Designing a minibinder against prostaglandin E synthase 3

Target, prostaglandin E synthase 3: MQPASAKWYDRRDYVFIEFCVEDSKDVNVNFEKLTFSCLRGSDNFKHLNEIDLFHCIDSNDCKHKRTDRSIFCCLRKGESGQSWPRLTKERAKLNWLSVDFNNWKDWEDDSDEDMSNFDHFSEDSQNSDDEKMPDLE

Starting binder, a helical protein of 85 residues: SLMEELEKAETYAQEFRANLGEPNPELDSILAQISSAVDDPNVTFSRAVRVARALYYFMRRAARTPNQRRMARFVRRRLDEIEAQ

Predicted structure:
């Protein structure tokens, strides 16, 4: 069995992980050790992810939600305001894990208290400027 | 802290390398410099600025997709935080 593809981002009080498995079955998430397992809906292939988290979470205040496209996990940070530079203790890049840049933001400068508030434009204004690079001299 | 900002920059560099999908010797060299800085608990301000700046300017030049440009903007913010030390 192989790990499912996942992407993550953090907020002041939470870490969010999305396991990208379509039509999943037999989903099990153990927040005491972060483990995720499921069956892939198309062929019952087994997925297992074992994640050694960078910082502590409050395992009694974590939840997950399955949809037809993915499994979305909300992890309550053990220490609020502690920014996570990566999801895992291990620094090596895991080929199944990526940062969810569409949802990433510098929450240290705002009150990001609404975990249900998804807005594709919340990080900054769209600025199509790839032909001109700003010089910061 | 300086170390926290460098660790974030290291994450973004690794993500950008994976997103490129092909080897890039300049990025590999920059990532090695960042990783070495993260491994040094006594990293200096000037070293942190230099490696973060190198990463940002590389990513700014190399970014082609919306995700790559977003990664470059987040590295810029790490550079700003480092420079504000």
């Amino acid at each position: 069995m192989q790990p499912a593809s996942a992407k993550w981002y953090d907020r002041r009080d939470y870490v969010f992980i999305e396991f990208c498995v379509e039509d999943s079955k037999d989903v099990n998430v153990n927040f005491e050790k972060l483990t995720f397992s499921c069956l892939r809906g198309s062929d019952n292939f087994k997925h297992l992810n074992e994640i050694d988290l960078f910082h502590c979470i409050d395992s009694n205040d974590c939840k997950h939600k399955r949809t037809d496209r993915s499994i979305f996990c909300c992890l309550r940070k053990g220490e609020s305001g502690q920014s996570w530079p990566r999801l895992t203790k291990e620094r090596a890049k895991l080929n199944w894990l990526s940062v969810d840049f569409n949802n990433w933001k510098d929450w240290e400068d705002d009150s990001d208290e609404d975990m249900s508030n998804f807005d594709h434009f919340s990080e900054d204004s769209q600025n199509s400027d790839d032909e001109k690079m700003p010089d910061l001299e | 802290s300086l170390m926290e900002e460098l660790e974030k920059a290291e994450t973004y560099a690794q993500e950008f390398r994976a997103n490129l999908g092909e080897p890039n010797p300049e990025l590999d060299s920059i990532l090695a410099q960042i990783s070495s800085a993260v491994d040094d608990p006594n990293v200096t301000f000037s070293r942190a600025v230099r490696v973060a700046r190198a990463l940002y300017y590389f990513m700014r030049r190399a970014a082609r997709t919306p995700n790559q440009r977003r990664m470059a903007r987040f590295v810029r913010r790490r550079l700003d935080e480092i420079e504000a030390q």

The site on the target consists mostly of loops. It includes Pro85, the basic Arg86, Arg91 and Lys93, a strand carrying Ser98 and Val99, the aromatic Phe101 and Trp104, and the acidic Asp106, Glu108 and Asp109. The binder meets it with helices 1, 2 and 4.

All structures here are predicted, and the outcomes are computed from their interfaces rather than measured. Each design makes substitutions in the incumbent, the best binder so far, and is compared with it.

Problem. Binder Thr11, in helix 1, hydrogen-bonds to the backbone of target Pro85. Is p.Thr11Tyr a predicted upgrade?

Solution. No, it is a large predicted downgrade, and the starting design stays. No reliable bound arrangement emerges, so the new contacts are unknown. Tyrosine is probably too large to put its hydroxyl where threonine's sits, close against the target backbone.

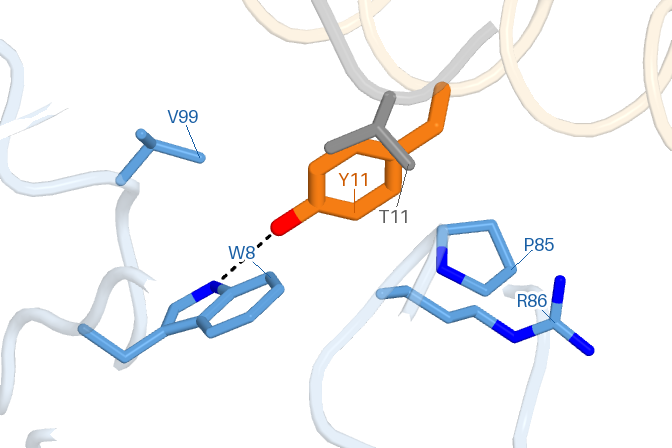
Close-up of p.Thr11Tyr, with the old side chain gray, the new one orange, and target Trp8, Pro85, Arg86 and Val99 blue. Here and below, any dashes link polar atoms that lie close in one sampled model; only those that persist from model to model count as bonds in the text.

Problem. Binder Glu81, in helix 4, lies near target Asp109, which is also negative. Does p.Glu81Lys compromise predicted binding relative to the incumbent?

Solution. No, it is a large predicted improvement and is carried forward. Lys81 only grazes target Asp106, Glu108 and Asp109, so the gain likely comes from replacing repulsion with a general attraction to this acidic patch.

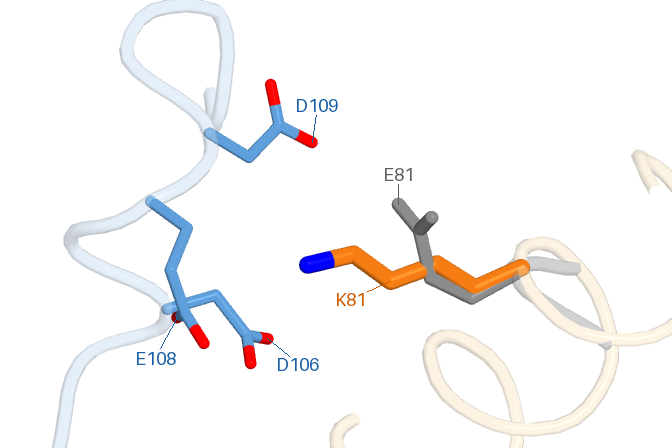
The p.Glu81Lys site with target Asp106, Glu108 and Asp109, the old binder overlaid on the new pose.

Problem. Binder Glu15, in helix 1, forms a salt bridge with target Lys93, hydrogen-bonds to the Val99 backbone, and rests against Ser98, Val99 and Phe101. Binder Arg73, in helix 4, has no lasting target contact. Does p.Glu15Trp with p.Arg73Phe improve modelled binding?

Solution. No, modelled binding is much worse. Trp15 lies against target Val99, Phe101 and Trp104, and Phe73 against target Asp114, Met115 and Phe118. The binder moves, and its Gln14 and Ser35 lose their hydrogen bonds to target Arg91. The added packing seems a poor exchange for the polar bonds, though this design cannot separate the substitutions.

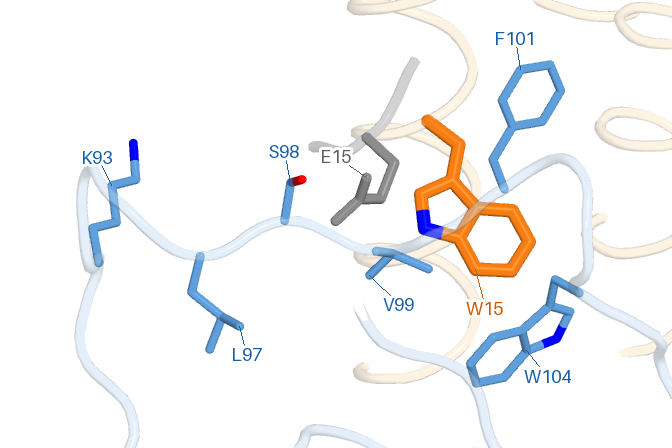
The p.Glu15Trp site with target Lys93, Val99, Phe101 and Trp104.

Problem. Binder Glu15 links target Lys93 and the Val99 backbone, while binder Ser46, in helix 3, has no regular target partner. What is the verdict on p.Glu15Asn with p.Ser46Ala?

Solution. The pair is predicted to be strongly detrimental. Asn15 keeps the hydrogen bond to target Val99 but loses the salt bridge, and Ala46 gains no partner. The binder shifts, and its Gln14 no longer bonds to target Arg91. Lost charge and reach at position 15 are the likelier cause, although an effect of Ala46 cannot be excluded.

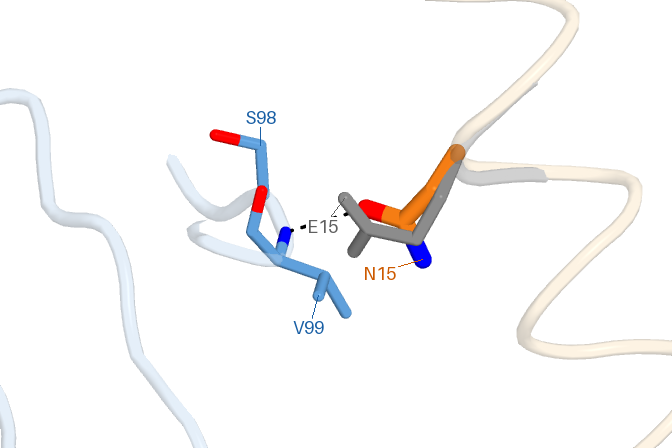
The p.Glu15Asn site with target Ser98 and Val99, the old binder overlaid on the new pose.

Problem. Binder Glu15 touches target Lys93, Ser98, Val99 and Phe101. Does p.Glu15Trp alone impair predicted binding?

Solution. Yes, predicted binding is severely impaired. Trp15 retains only target Phe101, and binder Gln14 lets go of target Arg91 and Lys93. In the altered pose, binder Lys81 pairs with target Glu108, but binder Glu5 and Arg17 approach like charges on the target. A bulky, neutral ring apparently cannot replace glutamate's polar bonds.

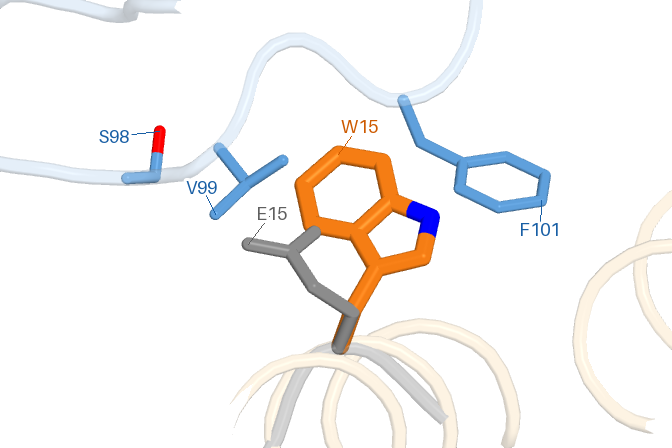
The p.Glu15Trp site with target Ser98, Val99 and Phe101, the old binder overlaid on the new pose.

Problem. Binder Arg78, in helix 4, forms a salt bridge with target Asp106. Before p.Arg78Glu goes on an order sheet, is it expected to hurt binding?

Solution. Yes, binding is expected to suffer greatly. Glu78 has no stable target contact, and neighbouring Arg77 loses a salt bridge to target Asp109. The likely cause is repulsion between the new carboxylate and the acidic loop.

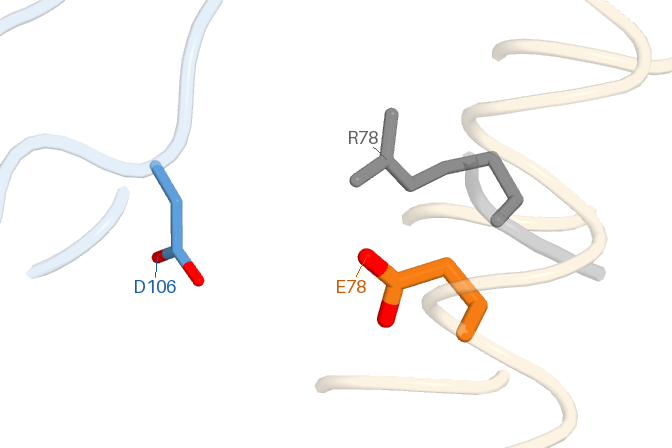
The p.Arg78Glu site with target Asp106.

Problem. Binder Gln14, in helix 1, hydrogen-bonds to the backbone of target Arg91 and touches Lys93. Binder Val38, in helix 2, rests against that same arginine. Is p.Gln14Asp with p.Val38Asp a predicted upgrade?

Solution. No, it is a large predicted downgrade, with no dependable pose. Although acids might seem suited to this basic loop, aspartate may be too short at position 14 or too polar at 38. Either or both could be responsible.

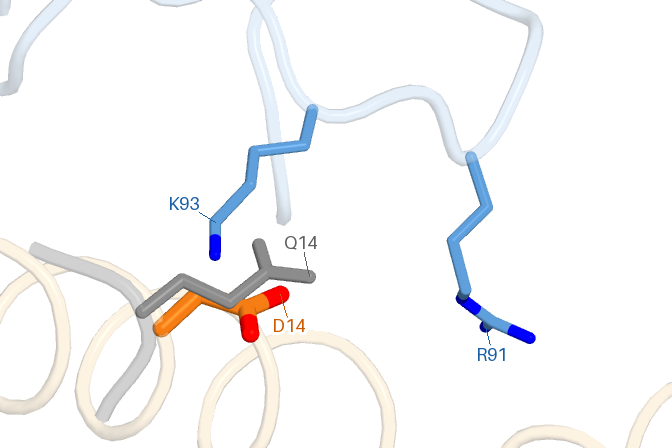
The p.Gln14Asp site with target Arg91 and Lys93.

Problem. In helix 1, binder Lys8 hydrogen-bonds to target Ser83, lies along Pro85 and pairs with Glu108, while binder Glu10 pairs with target Arg91. Does p.Lys8Leu with p.Glu10Gln compromise modelled binding?

Solution. Yes, modelled binding is heavily compromised, and the binder's placement becomes uncertain. Neutral side chains cannot form the original salt bridges, which plausibly explains the loss, but each substitution's share is unknown.

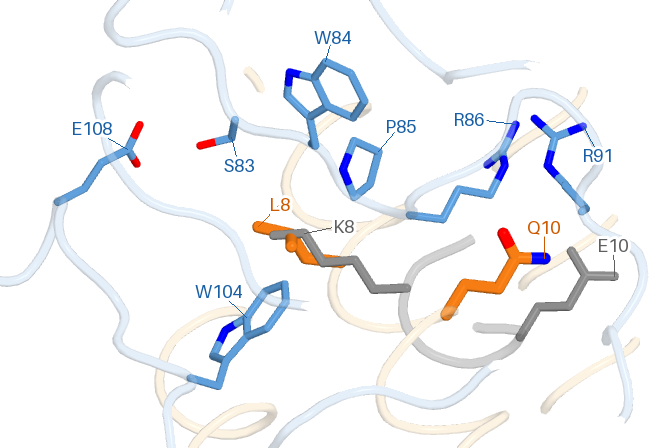
The p.Lys8Leu and p.Glu10Gln sites with target Ser83, Pro85, Arg91 and Glu108.

Problem. Binder Phe45, in helix 3, makes no consistent contact with the target. Does p.Phe45Lys improve predicted binding?

Solution. Yes, predicted binding improves, and Lys45 joins Lys81 in the incumbent. The pose changes, but Lys45 has no consistent target partner either, so the contacts do not explain the gain.

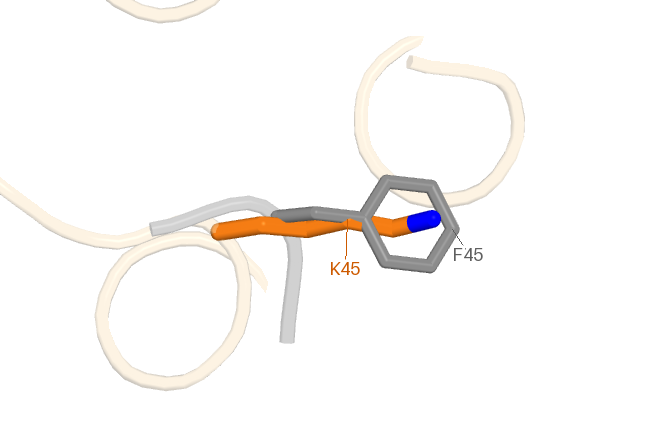
The p.Phe45Lys site, with no target residue near enough to draw.

Problem. In this incumbent, binder Glu15 still bonds to target Lys93 and Val99 and touches Ser98 and Phe101. What is the verdict on p.Glu15Ile?

Solution. It is computed to be strongly detrimental. Ile15 sits against target Val99 and Phe101, but its side chain can form neither polar bond. The binder repositions, its Tyr12 leaving target Phe101 and its Gln14 leaving target Arg91 and Lys93. Hydrophobic contact alone seems insufficient here.

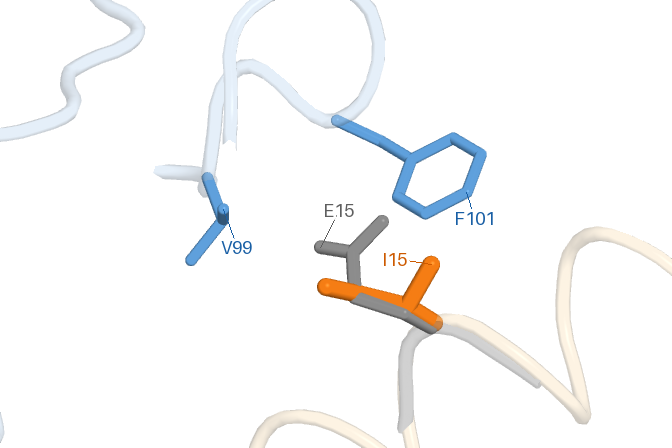
The p.Glu15Ile site with target Val99 and Phe101, the old binder overlaid on the new pose.

Problem. Binder Glu15 reaches both the charge of target Lys93 and the backbone of target Val99. Does p.Glu15Tyr impair predicted binding?

Solution. Yes, predicted binding is greatly impaired. Tyr15 touches only target Phe101. The displaced binder gains some bonds elsewhere, but its Gln14 and Ser35 lose theirs to target Arg91. The recurring disturbance of Gln14 suggests that Glu15 helps hold helix 1 in register.

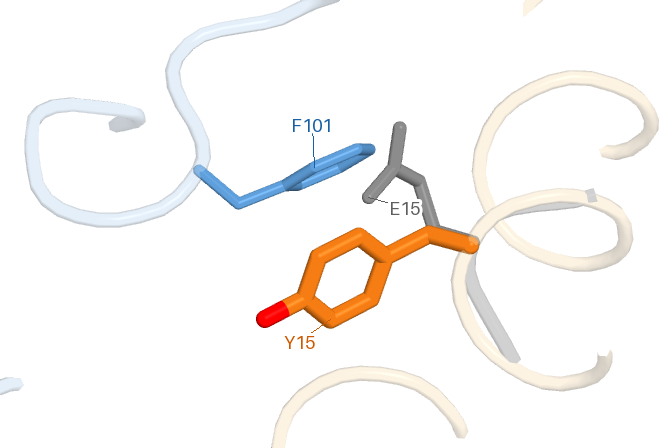
The p.Glu15Tyr site with target Phe101, the old binder overlaid on the new pose.

Problem. Binder Glu7, in helix 1, touches target Pro85 and forms a salt bridge with Arg86. Before p.Glu7Met is ordered, is it expected to hurt binding?

Solution. No, the prediction is essentially neutral, and the incumbent stays. Met7 lies against target Phe54 and Pro85, so extra nonpolar contact may offset the lost salt bridge.

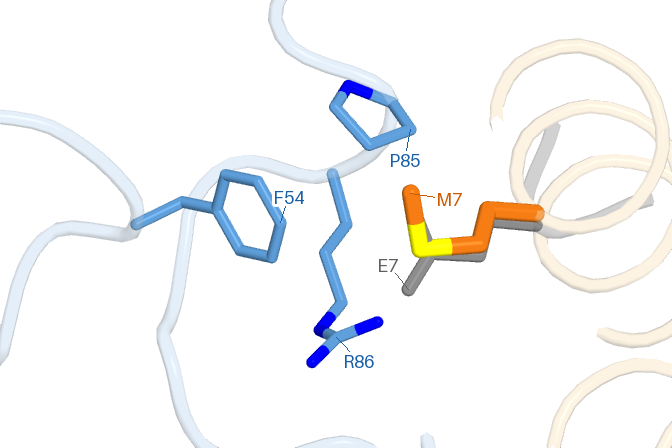
The p.Glu7Met site with target Phe54, Pro85 and Arg86.

Problem. Binder Arg78 pairs with target Asp106. Is p.Arg78Asn a predicted upgrade?

Solution. No, it is more of a predicted sidegrade and is not kept. Asn78 has no lasting target contact, but binder Lys81 now pairs with target Asp106, perhaps compensating. Set beside p.Arg78Glu, this suggests that adding a negative charge here costs more than removing a positive one.

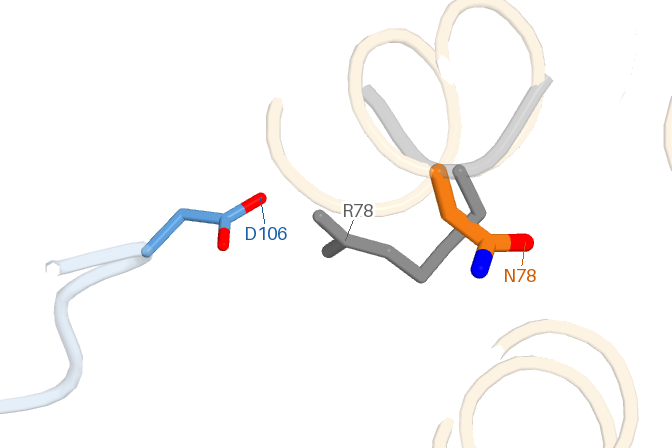
The p.Arg78Asn site with target Asp106.

Problem. Binder Glu4, in helix 1, just brushes target Pro85, and binder Asn67, in helix 4, lightly touches target Phe101 and Asn102. Does p.Glu4Leu with p.Asn67Ile compromise modelled binding?

Solution. No, it is a modelled improvement, and both substitutions are carried forward. Leu4 settles against target Pro85 and Ile67 against target Phe101. As the pose adjusts, binder Arg70 trades a hydrogen bond with target Asn102 for one with the Phe101 backbone. Nonpolar side chains probably cover these rings better, though neither substitution can be credited alone.

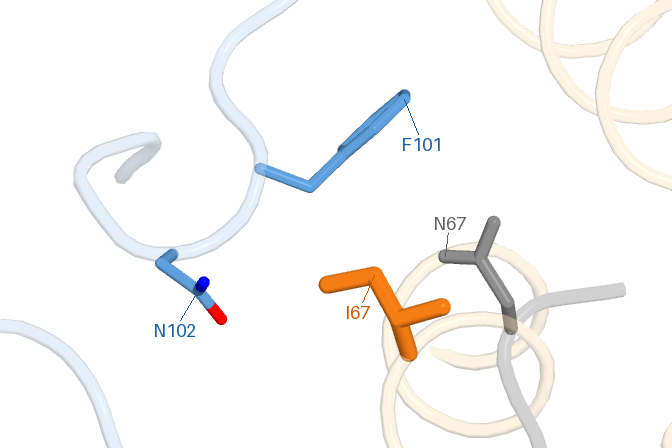
The p.Asn67Ile site with target Phe101 and Asn102.

Problem. Binder Arg77, in helix 4, forms a salt bridge with target Asp106 and leans on Met115. Does p.Arg77Lys improve predicted binding?

Solution. No, the predicted effect is roughly neutral, and Arg77 stays. Lys77 makes only glancing contact with target Asp106 and Asp109. A positive charge near the acidic loop may be enough, without a particular pairing.

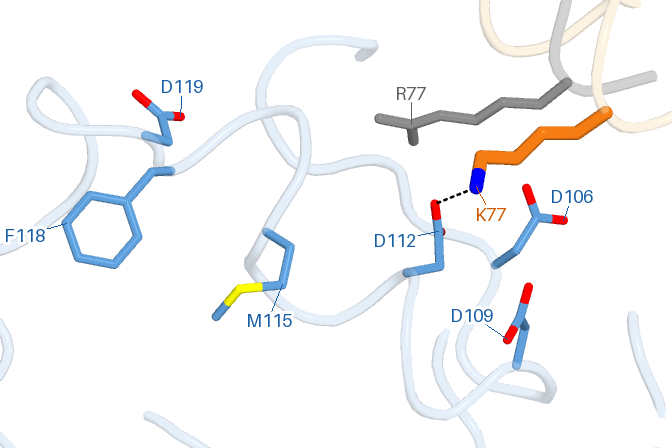
The p.Arg77Lys site with target Asp106, Asp109 and Met115.

Problem. Binder Ser35, in helix 2, hydrogen-bonds through its backbone to target Arg91. What is the verdict on p.Ser35Asp?

Solution. It is predicted to be neutral and is not kept. Asp35 preserves the backbone bond and adds a salt bridge to target Arg91, while binder Glu15 loses its packing against target Lys93. Another acid may add little because binder Glu10 and Asp39 already pair with that arginine.

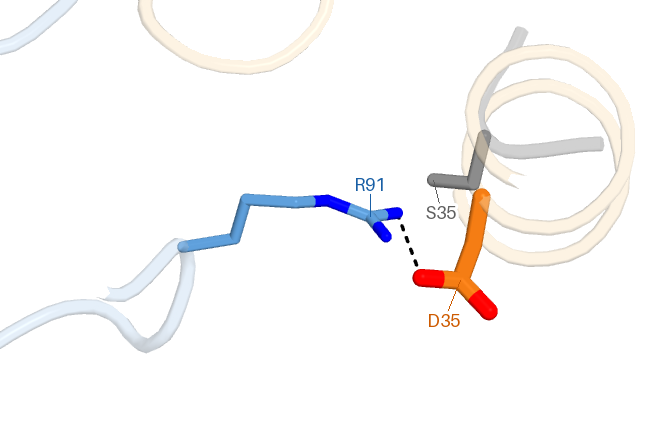
The p.Ser35Asp site with target Arg91.

Problem. Binder Thr11 bonds to the backbone of target Pro85, and binder Arg78 pairs with target Asp106. Does p.Thr11Asp with p.Arg78His impair predicted binding?

Solution. Yes, predicted binding is severely impaired, and no trustworthy pose results. Since position 78 tolerates asparagine, suspicion falls on Asp11, whose carboxylate cannot donate a hydrogen bond to a backbone carbonyl. The paired design cannot confirm this.

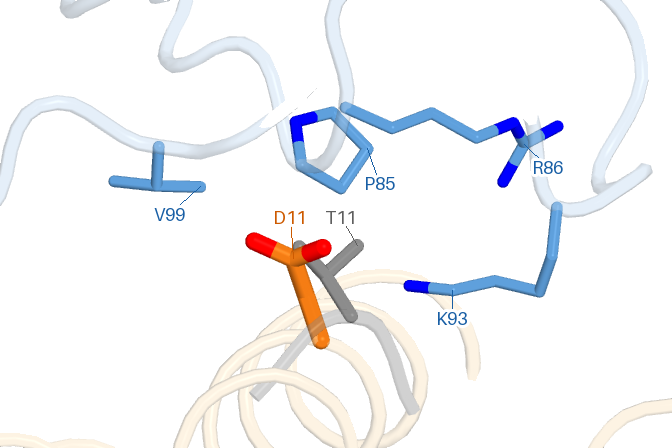
The p.Thr11Asp site with target Pro85, Arg86, Lys93 and Val99.

Problem. Binder Glu7 rests against target Pro85 and pairs with Arg86. Before p.Glu7Gln goes out for synthesis, is it expected to hurt binding?

Solution. No, the expected effect is essentially neutral, and Glu7 stays. Gln7 keeps the contact with target Pro85 without the salt bridge. As with methionine, that bridge appears dispensable.

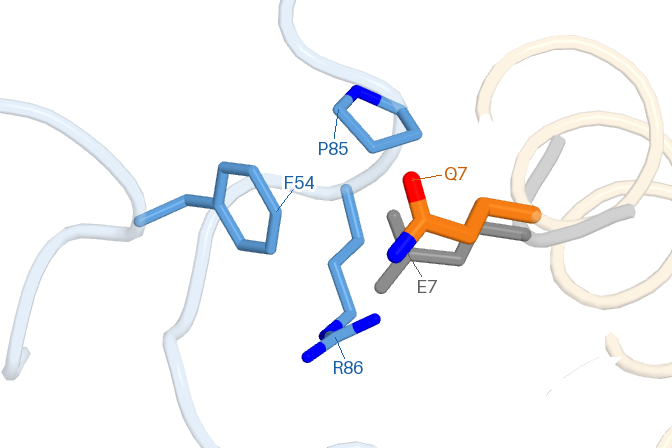
The p.Glu7Gln site with target Phe54, Pro85 and Arg86.

The best design overall is: SLMLELEKAETYAQEFRANLGEPNPELDSILAQISSAVDDPNVTKSRAVRVARALYYFMRRAARTPIQRRMARFVRRRLDKIEAQ

It carries p.Glu4Leu, p.Phe45Lys, p.Asn67Ile and p.Glu81Lys. Its predicted binding is far better than that of the start, and its interface is modelled with confidence.

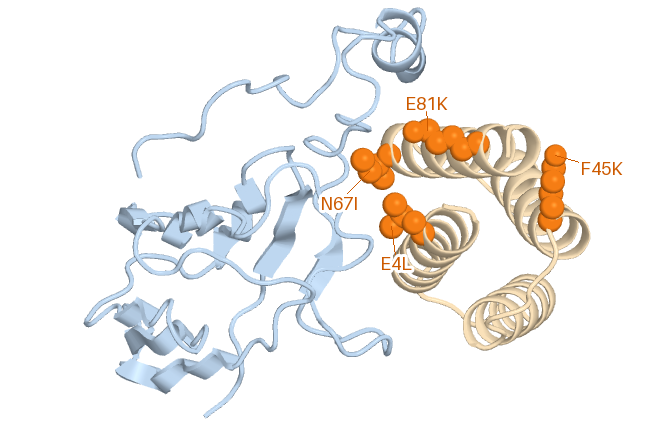
The whole final complex, with the target pale blue, the binder pale orange, and side chains that differ from the start as orange spheres.

For this target, the predictions favor precise polar contacts from binder helix 1. The clearest preference is glutamate at position 15, linking target Lys93 and the Val99 backbone. Binder Thr11 appears to suit the Pro85 backbone because it is small and donates a hydrogen bond. Binder Lys8, Glu10 and Gln14, with Val38 in helix 2, also look worth keeping, though the evidence comes from paired substitutions.

The predictions also favor nonpolar cover for the target's rings. Binder Leu4 and Ile67, supported only as a pair, meet target Pro85 and Phe101, while the untested binder Tyr12, Met71 and Phe74 gather around target Phe101. Helix 4 does best with a net positive face toward the target's acidic loop, notably lysine at 81, which pairs with target Asp109 in the final model. Binder positions 7, 35, 77 and 78 allow some variation. The predictions argue against acids at binder positions 78 and 81, a bulky ring or probably an acid at 11, and aromatic, aliphatic or short neutral replacements at 15.